The site on ClpS, the ATP-dependent Clp protease adaptor from a Bacteroidota bacterium, posed a problem of mixed chemistry. A loop rich in polar and acidic residues lay beside helices bearing aromatic rings, small hydrophobic groups and more carboxylates. Covering such a surface displaces water, which is favorable over the greasy parts but costly wherever a polar group is left without a partner.

The target sequence: MNADYINNPKMDEASSKRGGLNKFLILHNDDFHTFDYVVDALVEVCNHDSAQAEQCAYIAHYKGKCDIKKGRFDKLNVMKQELLEKELIVTIE

The starting binder, a 122-residue nanobody: QVQLQESGGGLVQAGGSLRLSCAVSGSISSIYLIGWYRQAPGKQREFVASITSRGYTFYRDSVKGRFTISRDNAKNTVYLQMNSLKPEDTAVYYCNAHRGFGRNLDSPNAYWGQGTQVTVSS

Predicted structure:
């Protein structure tokens, strides 16, 4: 299963050319939360539709982690802090 | 509460086929994963296959191409079609339904059926 559901090859190429400022917000699996809790958090914080959020959660479940958003650090850091307040395990890489 | 009822196990010769069924009832609206695990005597329980509510499937490598998991939402039933069976597939097969984001099978977010025996003779 490919973990990069929100990326477009043309979009990725263009982002790389603009100075490599793109980072990835990464959701890590945990044994504490339900799928419902995780899916709701991704919809609320990352503006995913439910299908996209479910797919990200399934990938993190099976692979241990999933790229849930790509973008500039400052934008991703706002999302990261909101997800950390919901006790999810997230990093920017 | 979620209840799982397996059926379809039995004795089959190597190279043969079986179809397992798992009927799911109860509070099923938040169950994201339904799947199959198996356990041979003296061994740890191992993952076989799973299917998401949207129909995505996942398989243990040793069964890919031989086993197919599917679901019938109208009947709330998940199937495991097992083809080209080998003696090493002999085990008790358990249906599992899963709310938990983690992979801890002892979680209160995981539900198990009673198991159905599959025996593959050489």

All structures and binding outcomes here came from computation, and none was measured. Each variant was built on the best design so far, the current lead, and compared with it. Substitutions always refer to the binder, whose variable loops are CDR1, CDR2 and CDR3. Numbering runs sequentially along each chain rather than following an antibody scheme.

## Variant 1: S50D

S50D put a carboxylate into CDR2. The starting binder could not be placed reliably on the target, so the serine's contacts were unknown. With this substitution, the modelled association seemed to improve. D50 hydrogen-bonded to target Y62, plausibly giving the loop an anchor, since carboxylates are good partners for tyrosine hydroxyls. This variant became the current lead.

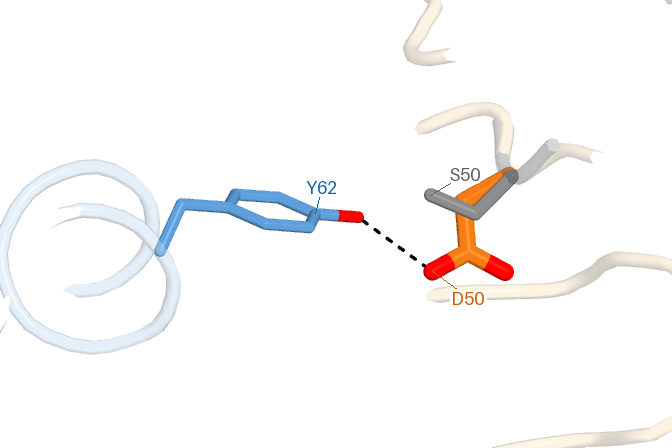
S50D beside target Y62, with the old side chain in gray, the new one in orange and the target in blue. Here and below, any dashes link polar atoms that lie close in one sampled model; the discussion ignores those that don't recur across predictions.

## Variant 2: T52N and H98R

T52N changed a CDR2 residue lying against target Y58, and H98R a CDR3 residue resting on target H61. Predicted affinity went up sharply, and both substitutions were carried forward. The new residues kept the same partners, while binder D50 now also pressed against target Y62. Arginine may have suited the acidic surroundings, but neither substitution could be credited alone.

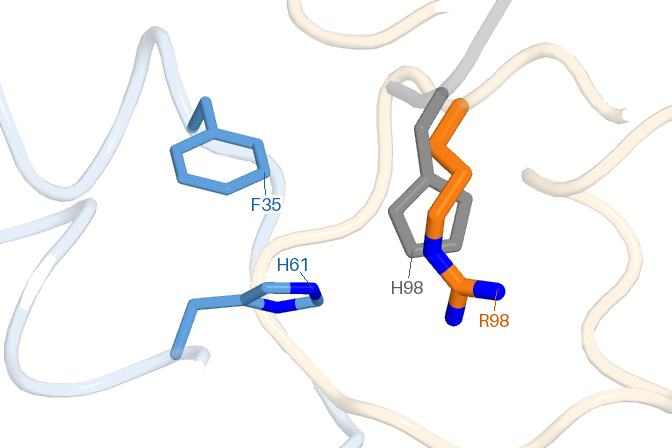
H98R with target F35 and H61.

## Variant 3: R54Y

R54Y replaced a CDR2 arginine that touched target A51 and E54 and formed a salt bridge with the latter. The predicted outcome was a large loss of affinity. The tyrosine still met target E54, but without a charge to pair with it, which probably explained much of the cost. Binder Y32 also stopped packing against target D36.

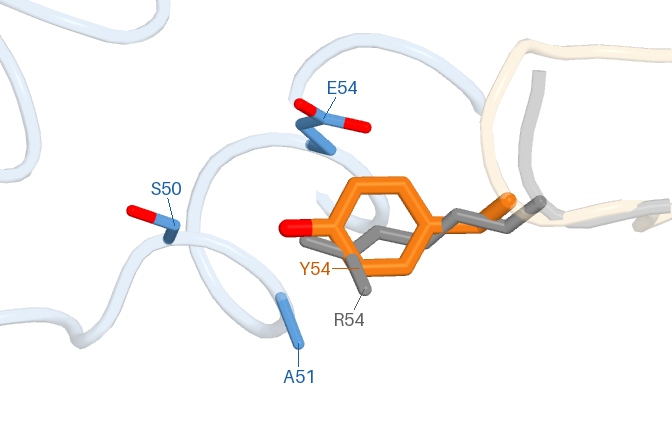
R54Y with target S50, A51 and E54.

## Variant 4: F58G

F58G removed a CDR2 ring that leaned on target Y62 and K63. With glycine there, the computed association seemed to deteriorate badly. A backbone hydrogen bond to target Y58 appeared, but apparently could not replace the aromatic surface. Elsewhere, binder Y32 lost its hydrogen bond to target D36, and binder N104 its packing against target D31.

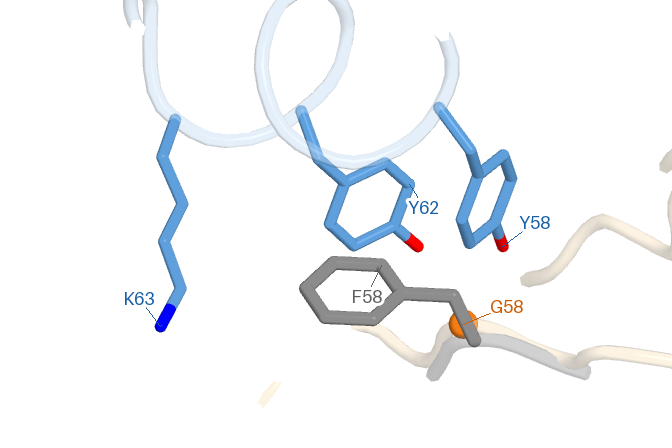
F58G with target Y58, Y62 and K63.

## Variant 5: D50T

D50T exchanged the CDR2 aspartate that both hydrogen-bonded to target Y62 and lay against it. Predicted affinity fell steeply. Threonine kept a hydrogen bond but lost the packing, and binder N104 no longer rested on target D31. A hydrogen bond alone therefore seemed insufficient: the charge or shape of aspartate probably mattered, consistent with its advantage over serine.

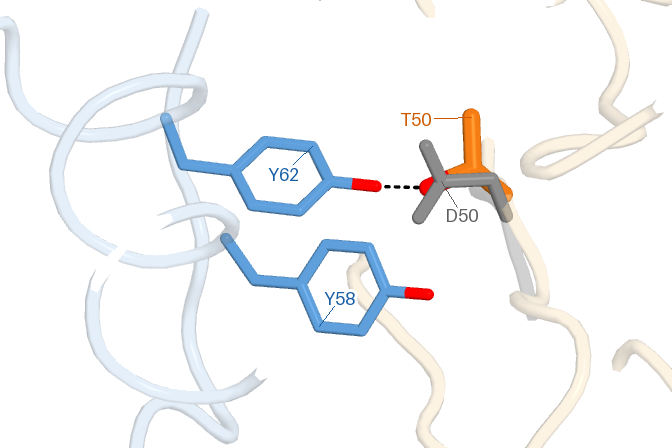
D50T with target Y58 and Y62.

## Variant 6: Y32N

In CDR1, Y32N replaced a tyrosine that spanned target F35, D36 and E54 and hydrogen-bonded to D36. The prediction was a loss of affinity. Asparagine retained the contact with target F35 and the bond to D36, and its backbone bonded to target Y58. Binder F101 also reached target T34. These gains apparently did not make up for the ring's broad coverage.

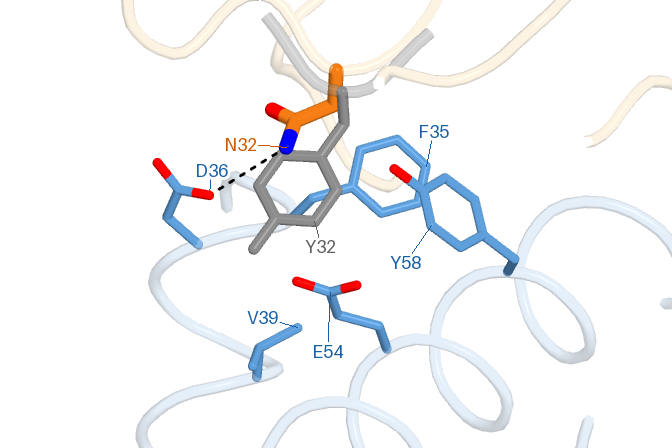
Y32N with target F35, D36, V39, E54 and Y58.

## Variant 7: R54S and G102A

R54S shortened the CDR2 residue paired with target E54, while G102A added a methyl group where the CDR3 backbone bonded to that of target D30. With both, the modelled association appeared much weaker. Serine only grazed target E54, and alanine traded the backbone bond for contact with target D31. Binder R103 and N104 lost their hold on target D31, with R103 turning to target N29. The missing salt bridge, the rearranged loop contacts or both could have been responsible.

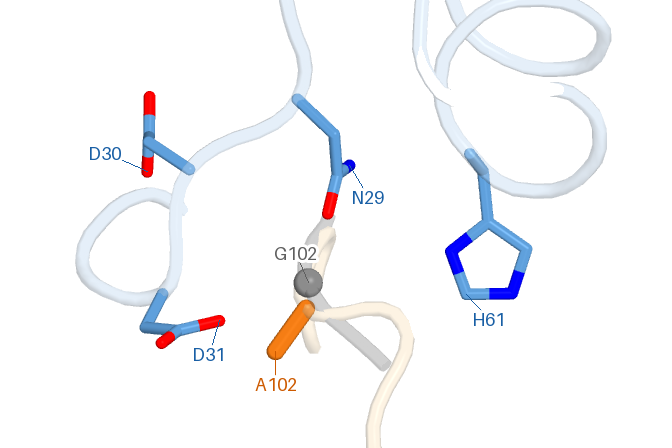
G102A with target N29, D30, D31 and H61.

## Variant 8: Y32V

Y32V put a compact, branched side chain where the CDR1 tyrosine had covered target F35, D36 and E54. Predicted affinity went down. Of those partners, valine reached only F35. Binder S30 lost its bond to target D36 and binder R54 its contact with target A51, although binder R99 picked up target T34. Hydrophobicity seemed a poor substitute for tyrosine's reach and hydroxyl group.

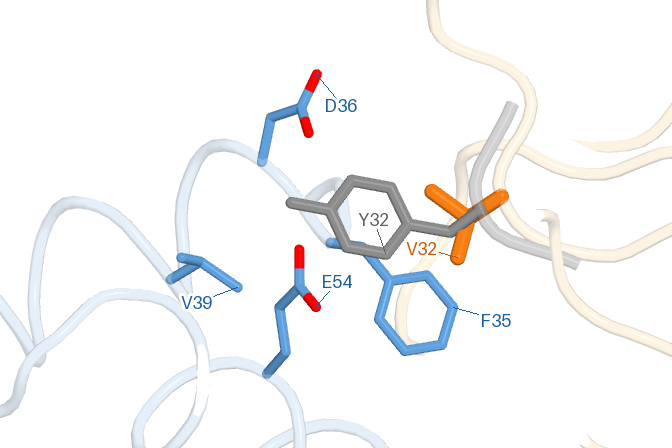
Y32V with target F35, D36, V39 and E54.

## Variant 9: R98V and G100Q

R98V and G100Q both fell in CDR3, where the arginine rested on target H61 and the glycine skimmed target H33, T34, F35 and H61. The predicted result was a major loss of affinity. Valine made no lasting contact, and glutamine engaged no more firmly than glycine. Binder R103 exchanged a hydrogen bond to the backbone of target Y62 for one to target H61. Losing arginine's reach was a plausible cause, though glutamine might also have strained the loop.

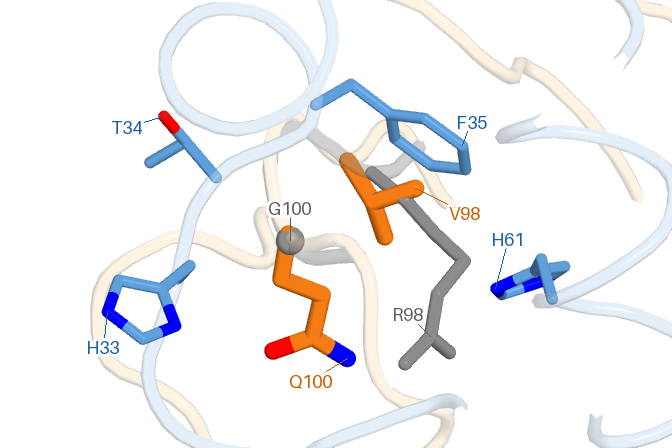
R98V and G100Q with target H33, T34, F35 and H61.

## Variant 10: L33M

L33M altered a CDR1 leucine nestled among target F35, Y58 and H61. With methionine, the computed association seemed to weaken. The longer side chain kept those neighbors and added target Y62, so the contacts did not explain the result. Methionine's greater flexibility may have made it costlier to hold in place.

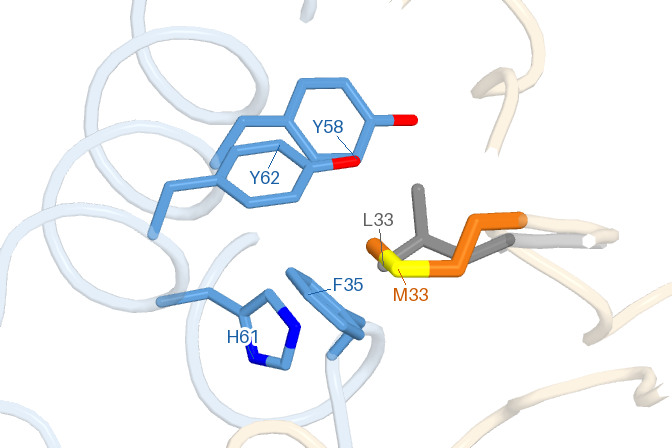
L33M with target F35, Y58, H61 and Y62.

## Variant 11: R99N

R99N changed a CDR3 residue whose backbone hydrogen-bonded to the backbone of target F35. Predicted affinity dropped. Asparagine preserved that bond, added one to target D36 and touched target T34, as did binder F101. The contacts offered no clear reason for the decline, a reminder that a new hydrogen bond must also pay for the water it displaces.

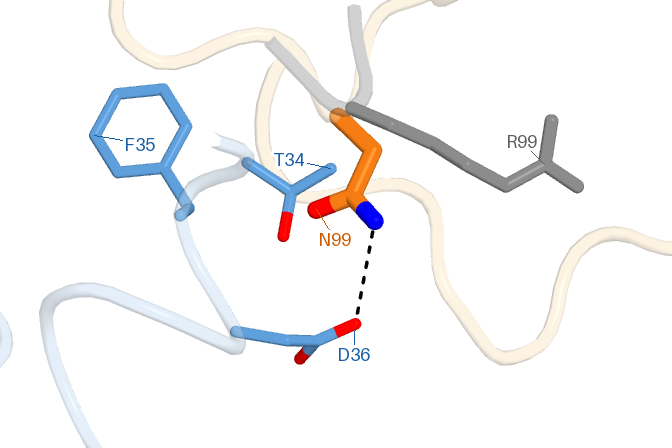
R99N with target T34, F35 and D36.

## Variant 12: S53V

S53V replaced a CDR2 serine that only brushed target E54. The predicted outcome was a gain of affinity, making this variant the current lead. Valine lightly touched target E54 and Y58, and the backbone of binder Y32 gained a hydrogen bond to target Y58. With so little direct contact, valine may have helped by settling the neighboring loops.

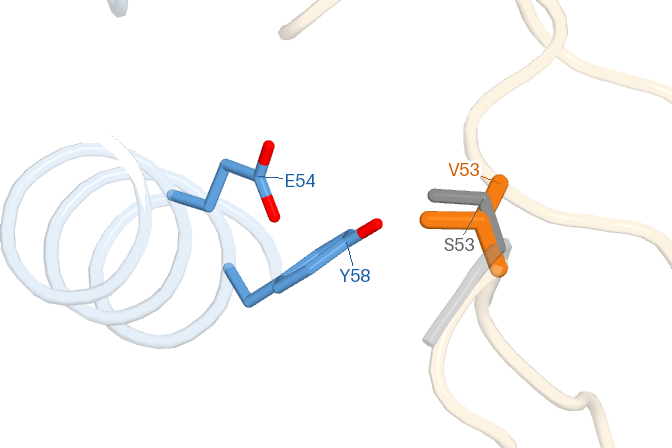
S53V with target E54 and Y58.

## Variant 13: R98M and G102L

In CDR3, R98M removed the charge beside target H61, and G102L enlarged a glycine whose backbone bonded to target D30 and H61. With this pair, the modelled association seemed to deteriorate severely. The binder no longer had a dependable placement, leaving no contacts to interpret. Leucine may have crowded the loop, but its effect could not be separated from the loss of arginine.

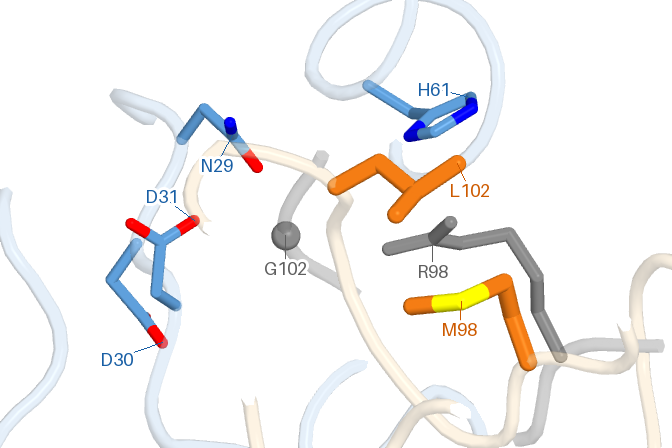
R98M and G102L with target N29, D30, D31 and H61.

## Variant 14: R99E and F101W

R99E reversed a CDR3 charge at the backbone link to target F35. F101W enlarged a nearby ring seated among target L27, N29, D30, F35, V38, A57 and A60. Predicted affinity stayed about the same, and the current lead was retained. Glutamate kept the backbone link, while tryptophan added packing against target H28 and H33 and hydrogen bonds to target D30. Binder G102, however, lost its own bond to that aspartate, so gains and losses may have cancelled.

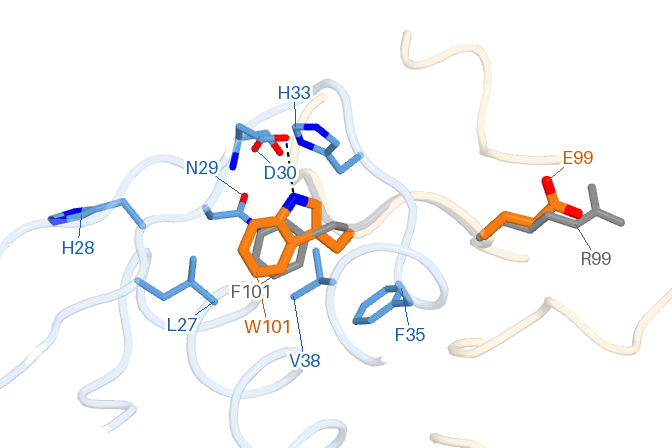
R99E and F101W with target L27, H28, N29, D30, H33, F35 and V38.

## Variant 15: R103Y

R103Y replaced a CDR3 arginine that lay along target H61, hydrogen-bonded to that residue's backbone and used its own backbone to bond to target D31. The computed outcome was a loss of affinity. Tyrosine kept everything except the bond to target H61, suggesting that arginine's long, flexible hydrogen-bond donor was the useful feature.

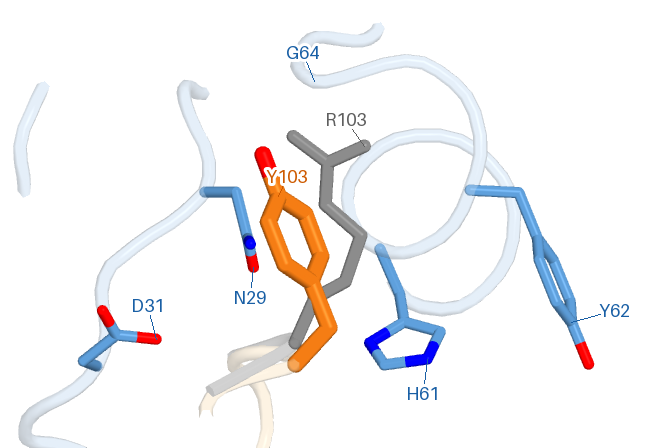
R103Y with target N29, D31, H61, Y62 and G64.

## Variant 16: L33K and F101P

L33K put a charge at the CDR1 position surrounded by target F35, Y58 and H61. F101P replaced the deeply seated CDR3 phenylalanine, whose backbone bonded to target N29, H33 and H61. Together they left the predicted association far weaker, and no reliable arrangement of the complex emerged. Either could have been the cause: lysine is costly to bury, and proline lacks both the aromatic ring and a backbone NH.

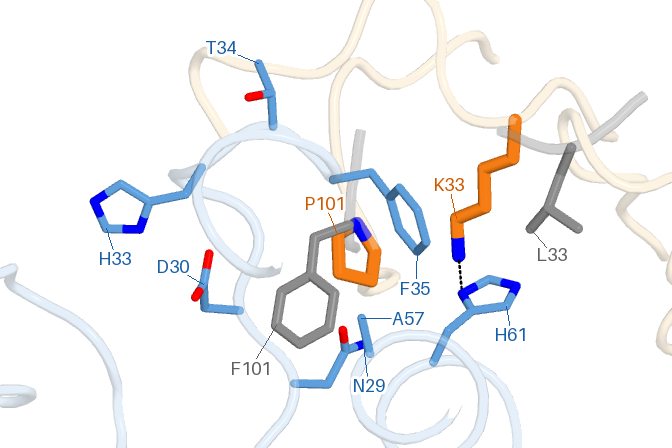
L33K and F101P with target N29, D30, H33, T34, F35, A57 and H61.

## Variant 17: Y59D

Y59D changed a CDR2 tyrosine that had no persistent contact with the target. Predicted affinity was essentially unchanged, and the substitution was not kept. Aspartate found no regular partner either, so the position probably lay too far from the interface to matter much.

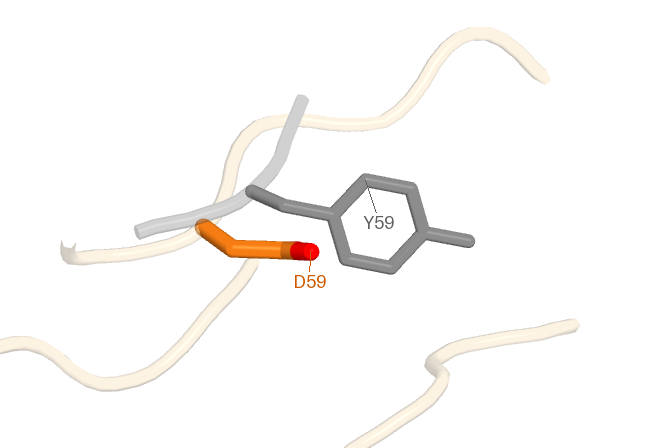
Y59D, with no target residue near enough to be drawn.

## Variant 18: Y32G

Y32G removed the CDR1 side chain that, in the current lead, covered target F35, D36, V39 and Y58 and hydrogen-bonded to D36. The predicted outcome was a heavy loss of affinity. Only the backbone bond to target Y58 survived. Asparagine and valine had at least stayed against target F35, which may explain their milder penalties on the earlier lead.

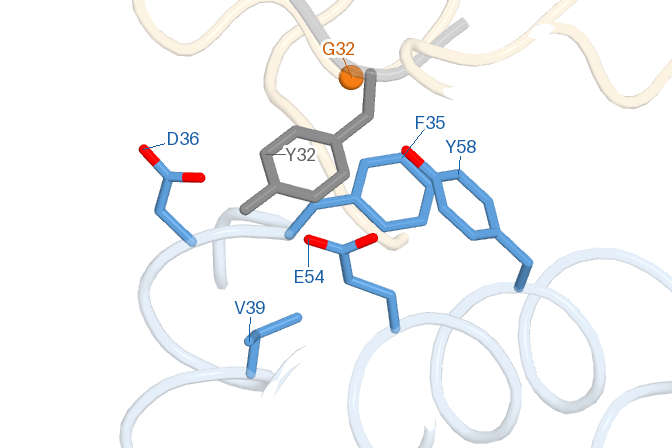
Y32G with target F35, D36, V39, E54 and Y58.

## What the predictions favored

The best design combined S50D, T52N, S53V and H98R. Its predicted binding was far better than that of the starting nanobody, and its interface was modelled with confidence.

The final sequence: QVQLQESGGGLVQAGGSLRLSCAVSGSISSIYLIGWYRQAPGKQREFVADINVRGYTFYRDSVKGRFTISRDNAKNTVYLQMNSLKPEDTAVYYCNARRGFGRNLDSPNAYWGQGTQVTVSS

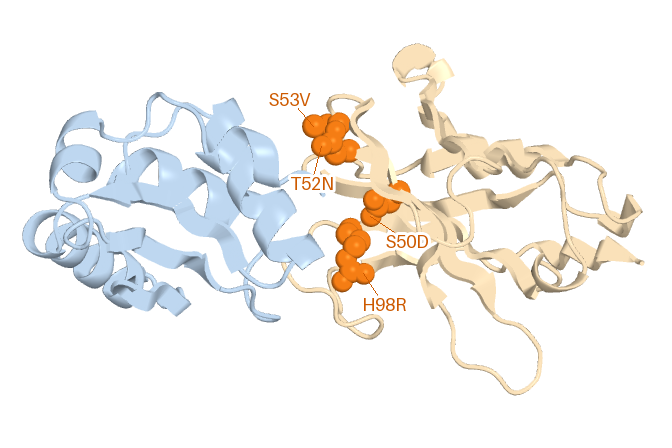
The whole final complex, with the target in pale blue, the binder in pale orange and the side chains that differ from the start as orange spheres.

Against the target's helices, the predictions favored broad, well-fitted side chains: binder Y32 across target F35 and D36, binder L33 among the target's aromatic rings, and binder F58 on target Y62. They also favored specific polar partners, with aspartate at binder position 50 for target Y62 and arginine at binder position 54 for target E54. Valine was preferred to serine at binder position 53, while binder N52 and R98, facing target Y58 and H61, were supported only as a pair.

At the target's acidic loop, the modelled interface rested on CDR3. A large aromatic residue at binder position 101 sat between loop and helices, and the backbone of binder R99 and F101 through N104 supplied hydrogen bonds. Arginine was preferred to tyrosine at binder position 103, and to asparagine at 99. Keeping binder G100 and G102 looked prudent, although neither was changed alone.

The predictions argued against shrinking the contacting aromatics or removing the salt bridge and, less conclusively, against adding charge at binder position 33 or proline at 101. Extra contacts alone were no guarantee of better predicted affinity.